Q: The target is the bacterial antitoxin HigA-2: MKKTTLRQIEELCLPPRREFAPAEIKRIRTANNLSQAVFARYLCVGASTVQQWEQGHKKPAGAASRLLDVIDRKGLQALT

The starting design is an antibody Fv: VH: QVQLQESGPGLVKPSETLSLTCTVSGFSIRFGGWHWVRQAPGKGLEWLGVIYGNGDTDYNTPFTSRLTISVDTSKNQFSLKLSSVTAADTAVYYCAREISSYVDHWGQGTLVTVSS VL: EIVLTQSPDFQSVTPKEKVTITCRASQSVNINLHWYQQKPDQSPKLLIKHASTLESGIPSRFSGSGSGTDFTLTINSLEAEDAATYYCQQNATGPVTFGQGTKLEIK

A model of the two together, with the target as the first chain:
Amino acid sequence: MKKTTLRQIEELCLPPRREFAPAEIKRIRTANNLSQAVFARYLCVGASTVQQWEQGHKKPAGAASRLLDVIDRKGLQALT
Amino acid sequence: QVQLQESGPGLVKPSETLSLTCTVSGFSIRFGGWHWVRQAPGKGLEWLGVIYGNGDTDYNTPFTSRLTISVDTSKNQFSLKLSSVTAADTAVYYCAREISSYVDHWGQGTLVTVSS
Amino acid sequence: EIVLTQSPDFQSVTPKEKVTITCRASQSVNINLHWYQQKPDQSPKLLIKHASTLESGIPSRFSGSGSGTDFTLTINSLEAEDAATYYCQQNATGPVTFGQGTKLEIK
């Protein structure tokens, strides 16, 4: 995903910054029928990063957190 | 457009297995989360569990030893089996679709009575 | 397990009055808190998603607010058809849980 697209998403909406529990991240991924690798590609992160999020070793931050919120609230097609 | 319909026997004998099926139309069961929720007469909503299209499940703690939820993607259906039932399992059973962490569609519900 | 405690359990209300129902979570659910309406002999119906977003087709007299542990459902001008039981629900972590319900009746 291009940086311009991520900035445009942030500028369109000023919702409260959202934190995600590991189980929430996994649920968003599985409800969209995605593997960790494919989900990582949508979020512009490494597959190991998604794995670490779902294990609770790392928390989503910055643009990734915003993209998770968009996917959850508006569906995966909102990024395409 | 999206519709969920519960089906199965309305009467089950104590100690037997309660078995229900939810048929989903208008949406592919491979997406979303597929919940069972029940409501005993005059009582509140009690979550039983969820299954996703990939077969992943999560069950409410009191039911982990008795409950099995399964999915059949070729039939666009998911099912509930609750073993060793007692009168306490008498309830209206709902199937429901989760999208984005909330449930947006519910079946009509089916009353299951556990009685000798 | 996250316990959701609603208040009040029951309220008898006059039409056109403002009604406030609260839901308190035993630990933070951020905005993963949703409200449902259940009329007698009917399935639950989604009213509010993610704490404050009104579901499509729901009258604007319904609103939700809060985040973290303290949430409120408000009906600004109660209609007779709003007599129902209201539930909050969280799906943030652990098993999904519902509040115990708040029954509204019309005087």

How does it sit on the target?

A: Every structure here is predicted, and every binding outcome is inferred from those structures, not measured. Numbering is sequential along each chain.

VH Y52, VH E98 and VL N91 gather around R27, on a target helix. VL N32 and VH G32 hydrogen-bond to target E24 and A31, respectively, and VH F31 rests against target N32 and N33. Elsewhere, VH S100 meets target D72, VL H50 target R73, and VL I31 target R18.

Q: VL N32R replaces the CDR-L1 asparagine bonded to target E24. Is its predicted effect on affinity positive, negative, or null?

A: Negative, so the starting design remains the template, the best so far. The candidate cannot be placed reliably. Arginine could pair with glutamate, but may be too long for this space.

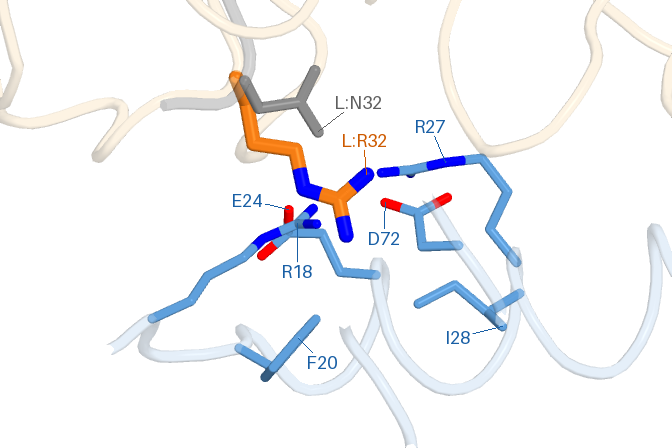
VL N32R is overlaid on the template's pose near target E24 and R27, with the old side chain gray, the new one orange and target residues blue. Dashes in these pictures mark polar contacts in a single prediction; only those that persist from model to model count as bonds in the text.

Q: VL G94, in CDR-L3, has no consistent target contact. Does VL G94P enhance binding?

A: Yes, predicted binding improves, and this becomes the template. The proline rests on target A23, while VL A92 gains contact with target E24. The ring probably supplies a small nonpolar surface and steadies the loop.

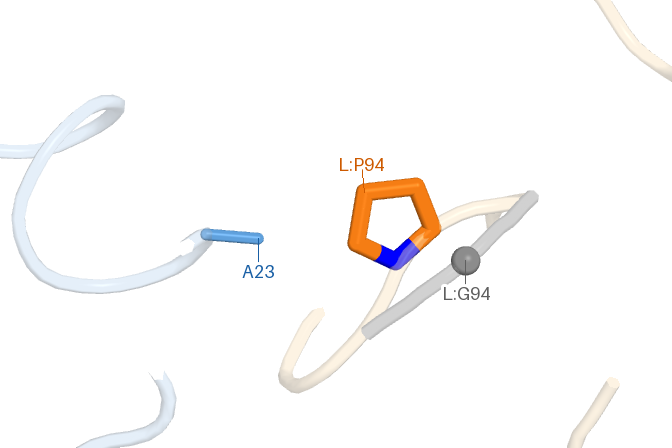
VL G94P is shown beside target A23.

Q: VL A92P changes that alanine lying against target E24. Which way, if any, does binding move?

A: Sharply downward in the prediction, with no dependable pose. Proline may force a backbone shape that this part of the loop cannot accommodate.

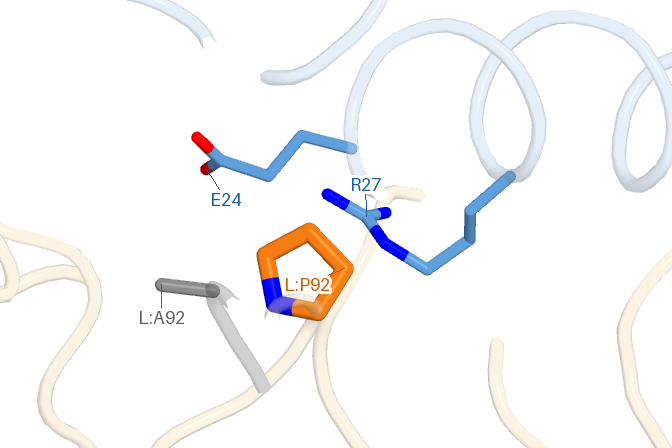
VL A92P is overlaid on the template's pose near target E24 and R27.

Q: VH S100, in CDR-H3, touches target D72 and hydrogen-bonds to its backbone. Is the effect of VH S100T positive, negative, or null?

A: Positive for predicted affinity, and the mutation is kept. Threonine still lies against D72, though without that hydrogen bond. Its extra methyl may improve the fit, but the contacts do not explain the gain.

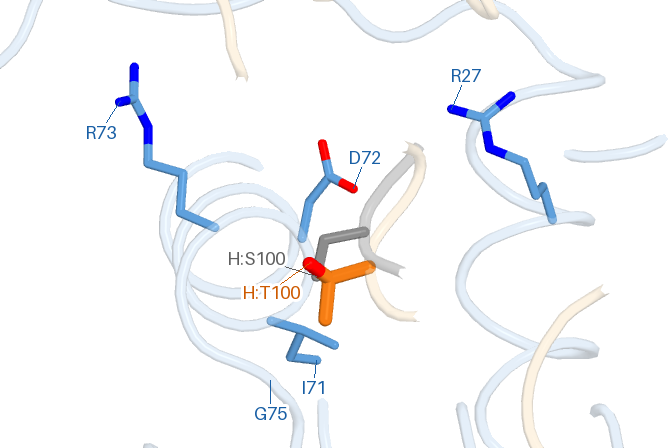
VH S100T is shown with target I71, D72 and R73.

Q: VL I31 leans on R18 in a target loop. Does VL I31D strengthen binding?

A: No, predicted binding is much weaker, and the pose is uncertain. Although aspartate offers an opposite charge, nonpolar packing against the arginine may matter more.

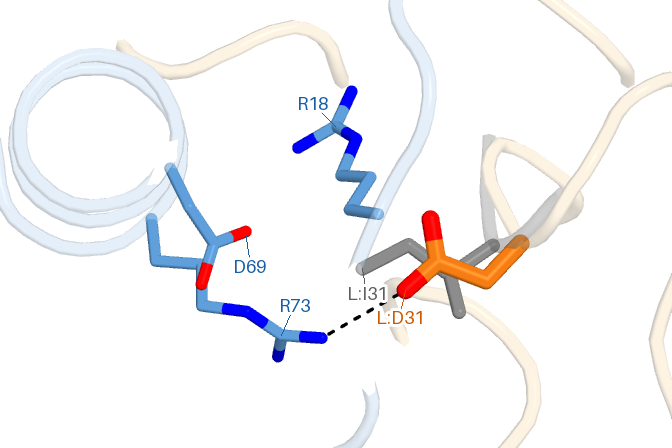
VL I31D is shown with target R18, D69 and R73.

Q: VH T100K replaces the threonine against target D72. In which direction does binding go?

A: Downward, as modelled. Lysine reaches target D72, R73 and K74, but VL H50 loses its hold on D72, and VL A92 leaves target E24. A long, positive side chain probably sits poorly beside those basic residues.

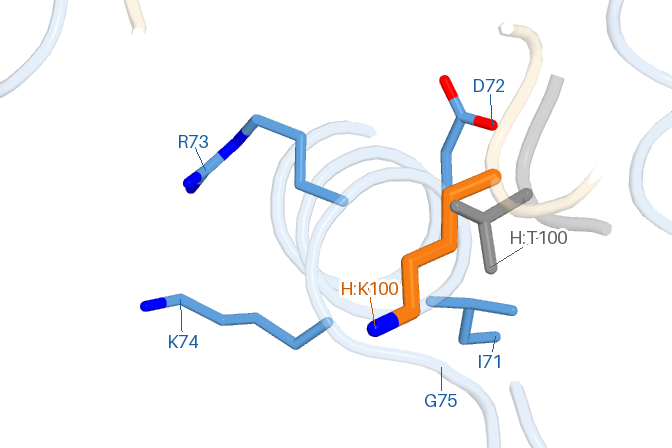
VH T100K is shown with target D72, R73 and K74.

Q: VH R30, in CDR-H1, only grazes target N33. What effect does VH R30H have on affinity?

A: Essentially null in the prediction, so the template stays. Histidine also just brushes N33, suggesting that neither side chain contributes much.

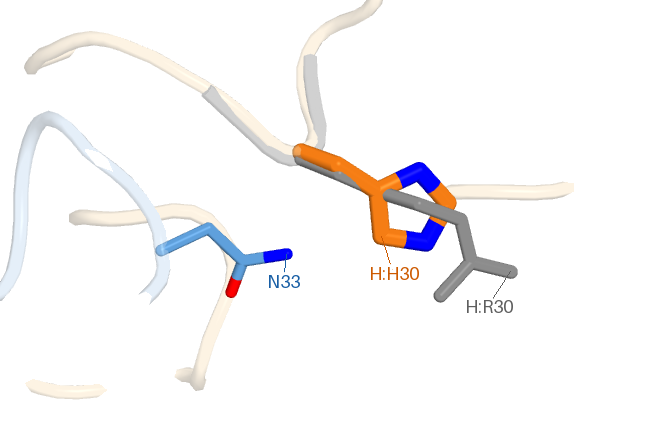
VH R30H is shown beside target N33.

Q: VH E98, in CDR-H3, lies against target R27 and forms a salt bridge with it. Does VH E98Q enhance binding?

A: No, predicted binding is about the same, and the template keeps glutamate. Glutamine only skims target R27 and A31, and VL A92 loses target E24. The salt bridge appears dispensable.

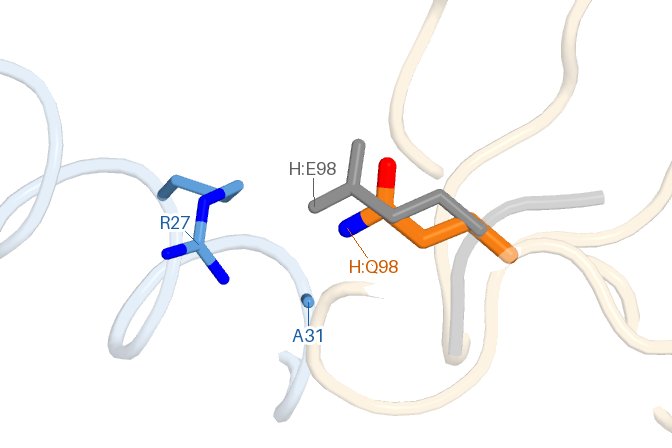
VH E98Q is shown with target R27 and A31.

Q: VL P94R replaces the proline on target A23. Which way does binding shift?

A: Downward: predicted binding deteriorates. The new arginine lies against target R27, bringing positive charges together. Repulsion and the loss of proline's packing are both plausible causes.

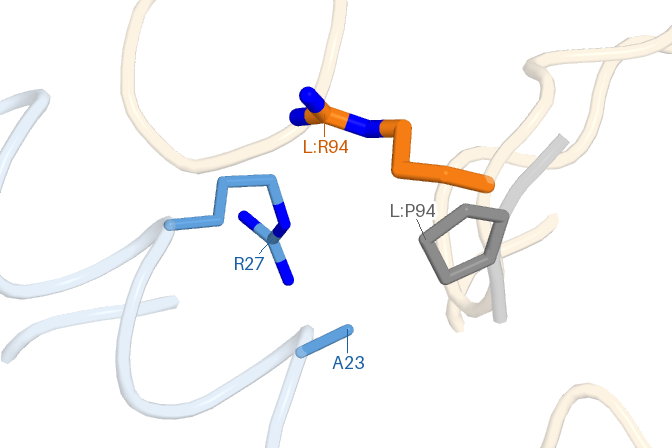
VL P94R is shown with target A23 and R27.

Q: VH G32 bonds to target A31, backbone to backbone. Is VH G32I positive, negative, or null for affinity?

A: Strongly negative, by prediction, and no convincing pose emerges. Such a close backbone approach probably leaves no room for a branched side chain.

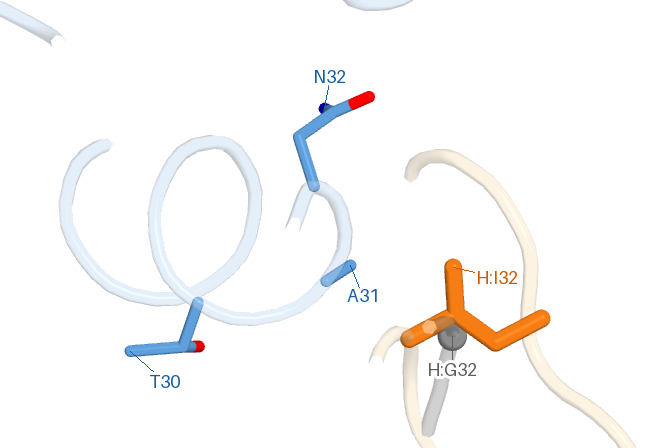
VH G32I is overlaid on the template's pose near target T30, A31 and N32.

Q: In CDR-H2, VH Y52 covers target R27, T30 and A31, while VH N54 grazes T30. Does VH Y52V + VH N54S improve binding?

A: No, it greatly reduces predicted binding and leaves the placement unresolved. Losing the broad aromatic ring is a likely cause, but this candidate cannot separate the two mutations.

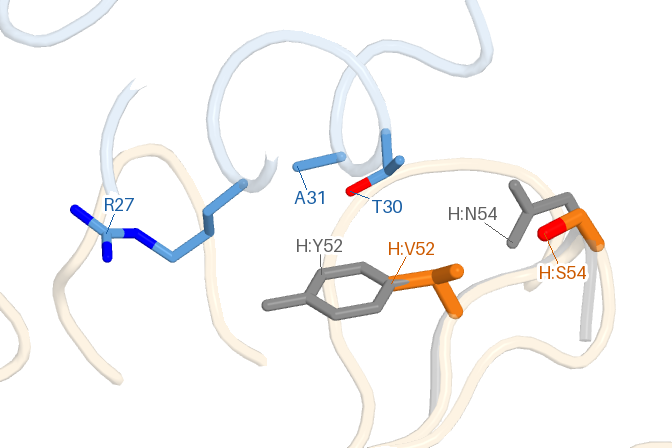
VH Y52V + VH N54S is overlaid on the template's pose near target R27, T30 and A31.

Q: VH Y52P changes only that tyrosine on the target helix. Where does binding go?

A: Steeply downward in the prediction, again without a reliable pose. Both candidates lacking the tyrosine fare badly, which suggests its ring matters, though proline may also distort the loop.

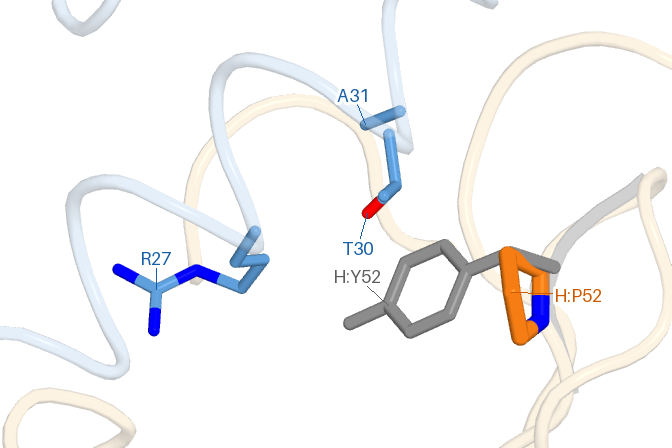
VH Y52P is overlaid on the template's pose near target R27, T30 and A31.

Q: VL N91, in CDR-L3, touches target R27 and makes a backbone hydrogen bond to it. What is the effect of VL N91V?

A: Negative for computed affinity. Valine hardly reaches R27, and the bond disappears. Packing is also lost between VH E98 and target R27, VL H50 and target D72, and VL A92 and target E24. Branching so near the backbone may shift the loop.

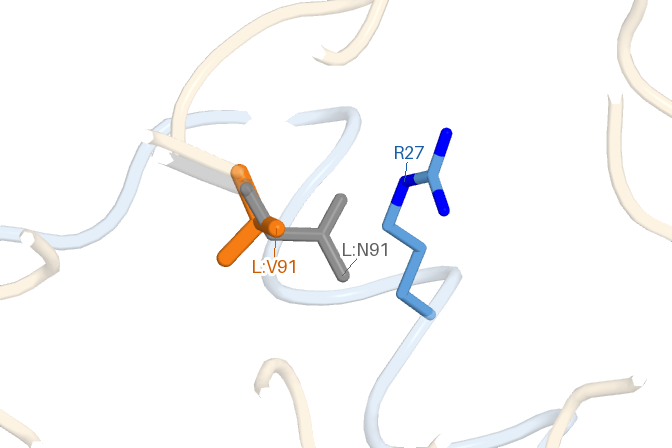
VL N91V is shown beside target R27.

Q: VL N30, in CDR-L1, lightly brushes target R18 and E19. Does VL N30Y enhance binding?

A: Yes, in the prediction, and it joins the template. Tyrosine lies on target E19 and A21, probably covering the loop as asparagine cannot. VL N32 gains packing against target E24, and VL T53 hydrogen-bonds to target R73. Packing by VH E98, VL H50 and VL A92 is lost just as with VL N91V, so those contacts seem expendable.

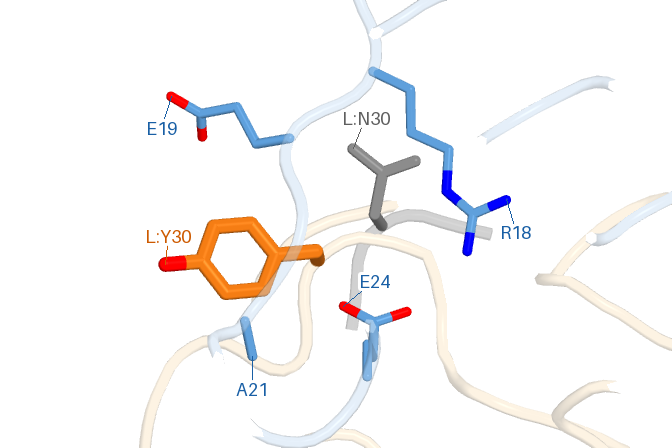
VL N30Y is shown with target R18, E19, A21 and E24.

Q: VH E98Q + VL N91L changes two partners of target R27: the salt-bridging glutamate, and the asparagine that touches it and bonds through the backbone. Which way does binding move?

A: Upward: predicted binding improves, and both are kept. Glutamine and leucine both press against R27, and the backbone bond survives. VH S101 gains contact with target I28 and a backbone hydrogen bond to target D72. VL H50 regains D72, while VH Y52 leaves target A31.

Leucine branches farther out than valine, which may preserve the loop's shape. VH E98Q alone is neutral on an earlier template, but VL N91L never appears alone, so the gain belongs to the pair.

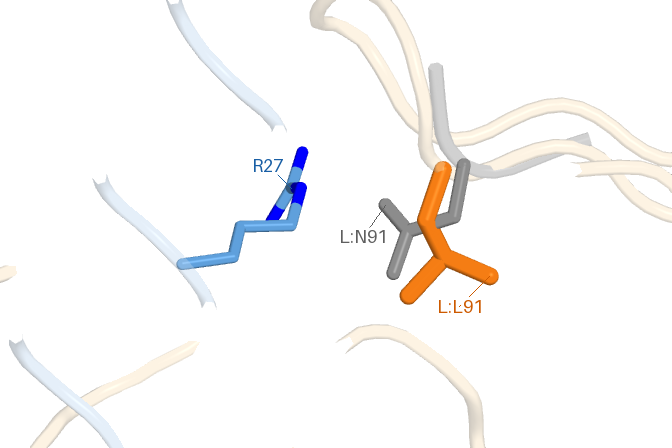
VL N91L is shown beside target R27.

Q: Which candidate ranks highest overall?

A: The one carrying VH E98Q + VH S100T + VL N30Y + VL N91L + VL G94P. Its predicted binding is far better than the starting design's, and its interface is confidently modelled.

Its sequence is: VH: QVQLQESGPGLVKPSETLSLTCTVSGFSIRFGGWHWVRQAPGKGLEWLGVIYGNGDTDYNTPFTSRLTISVDTSKNQFSLKLSSVTAADTAVYYCARQITSYVDHWGQGTLVTVSS VL: EIVLTQSPDFQSVTPKEKVTITCRASQSVYINLHWYQQKPDQSPKLLIKHASTLESGIPSRFSGSGSGTDFTLTINSLEAEDAATYYCQQLATPPVTFGQGTKLEIK

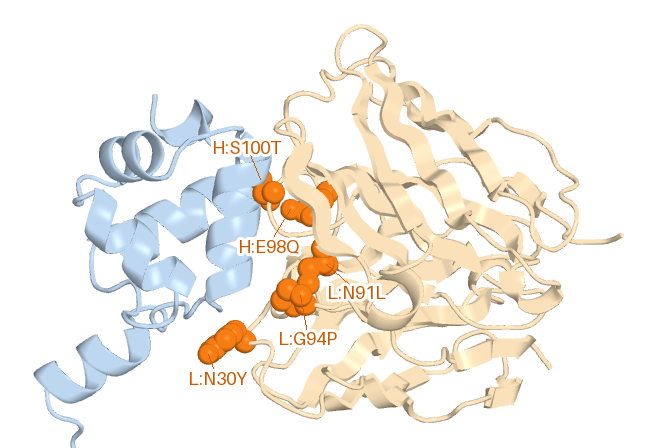
The final complex is shown with the target pale blue, the binder pale orange and side chains that differ from the start as orange spheres.

Q: What does this target want from a binder?

A: The predictions favor enclosing target R27 with tyrosine at VH 52 and the pairing of glutamine at VH 98 with leucine at VL 91, with no salt bridge required. Along that helix, they favor glycine at VH 32 for the backbone bond to target A31, asparagine at VL 32 for target E24, and proline at VL 94 against target A23.

The target loop from R18 to A21 suits an aromatic ring at VL 30 and a nonpolar side chain at VL 31. Target D72 suits compact polar partners: VH T100, VH S101 and VL H50 all hydrogen-bond to it in the final model.

The predictions argue against long, positive side chains at VL 32, VL 94 and VH 100, aspartate at VL 31, valine at VL 91, proline at VL 92, bulk at VH 32, and giving up the aromatic ring at VH 52.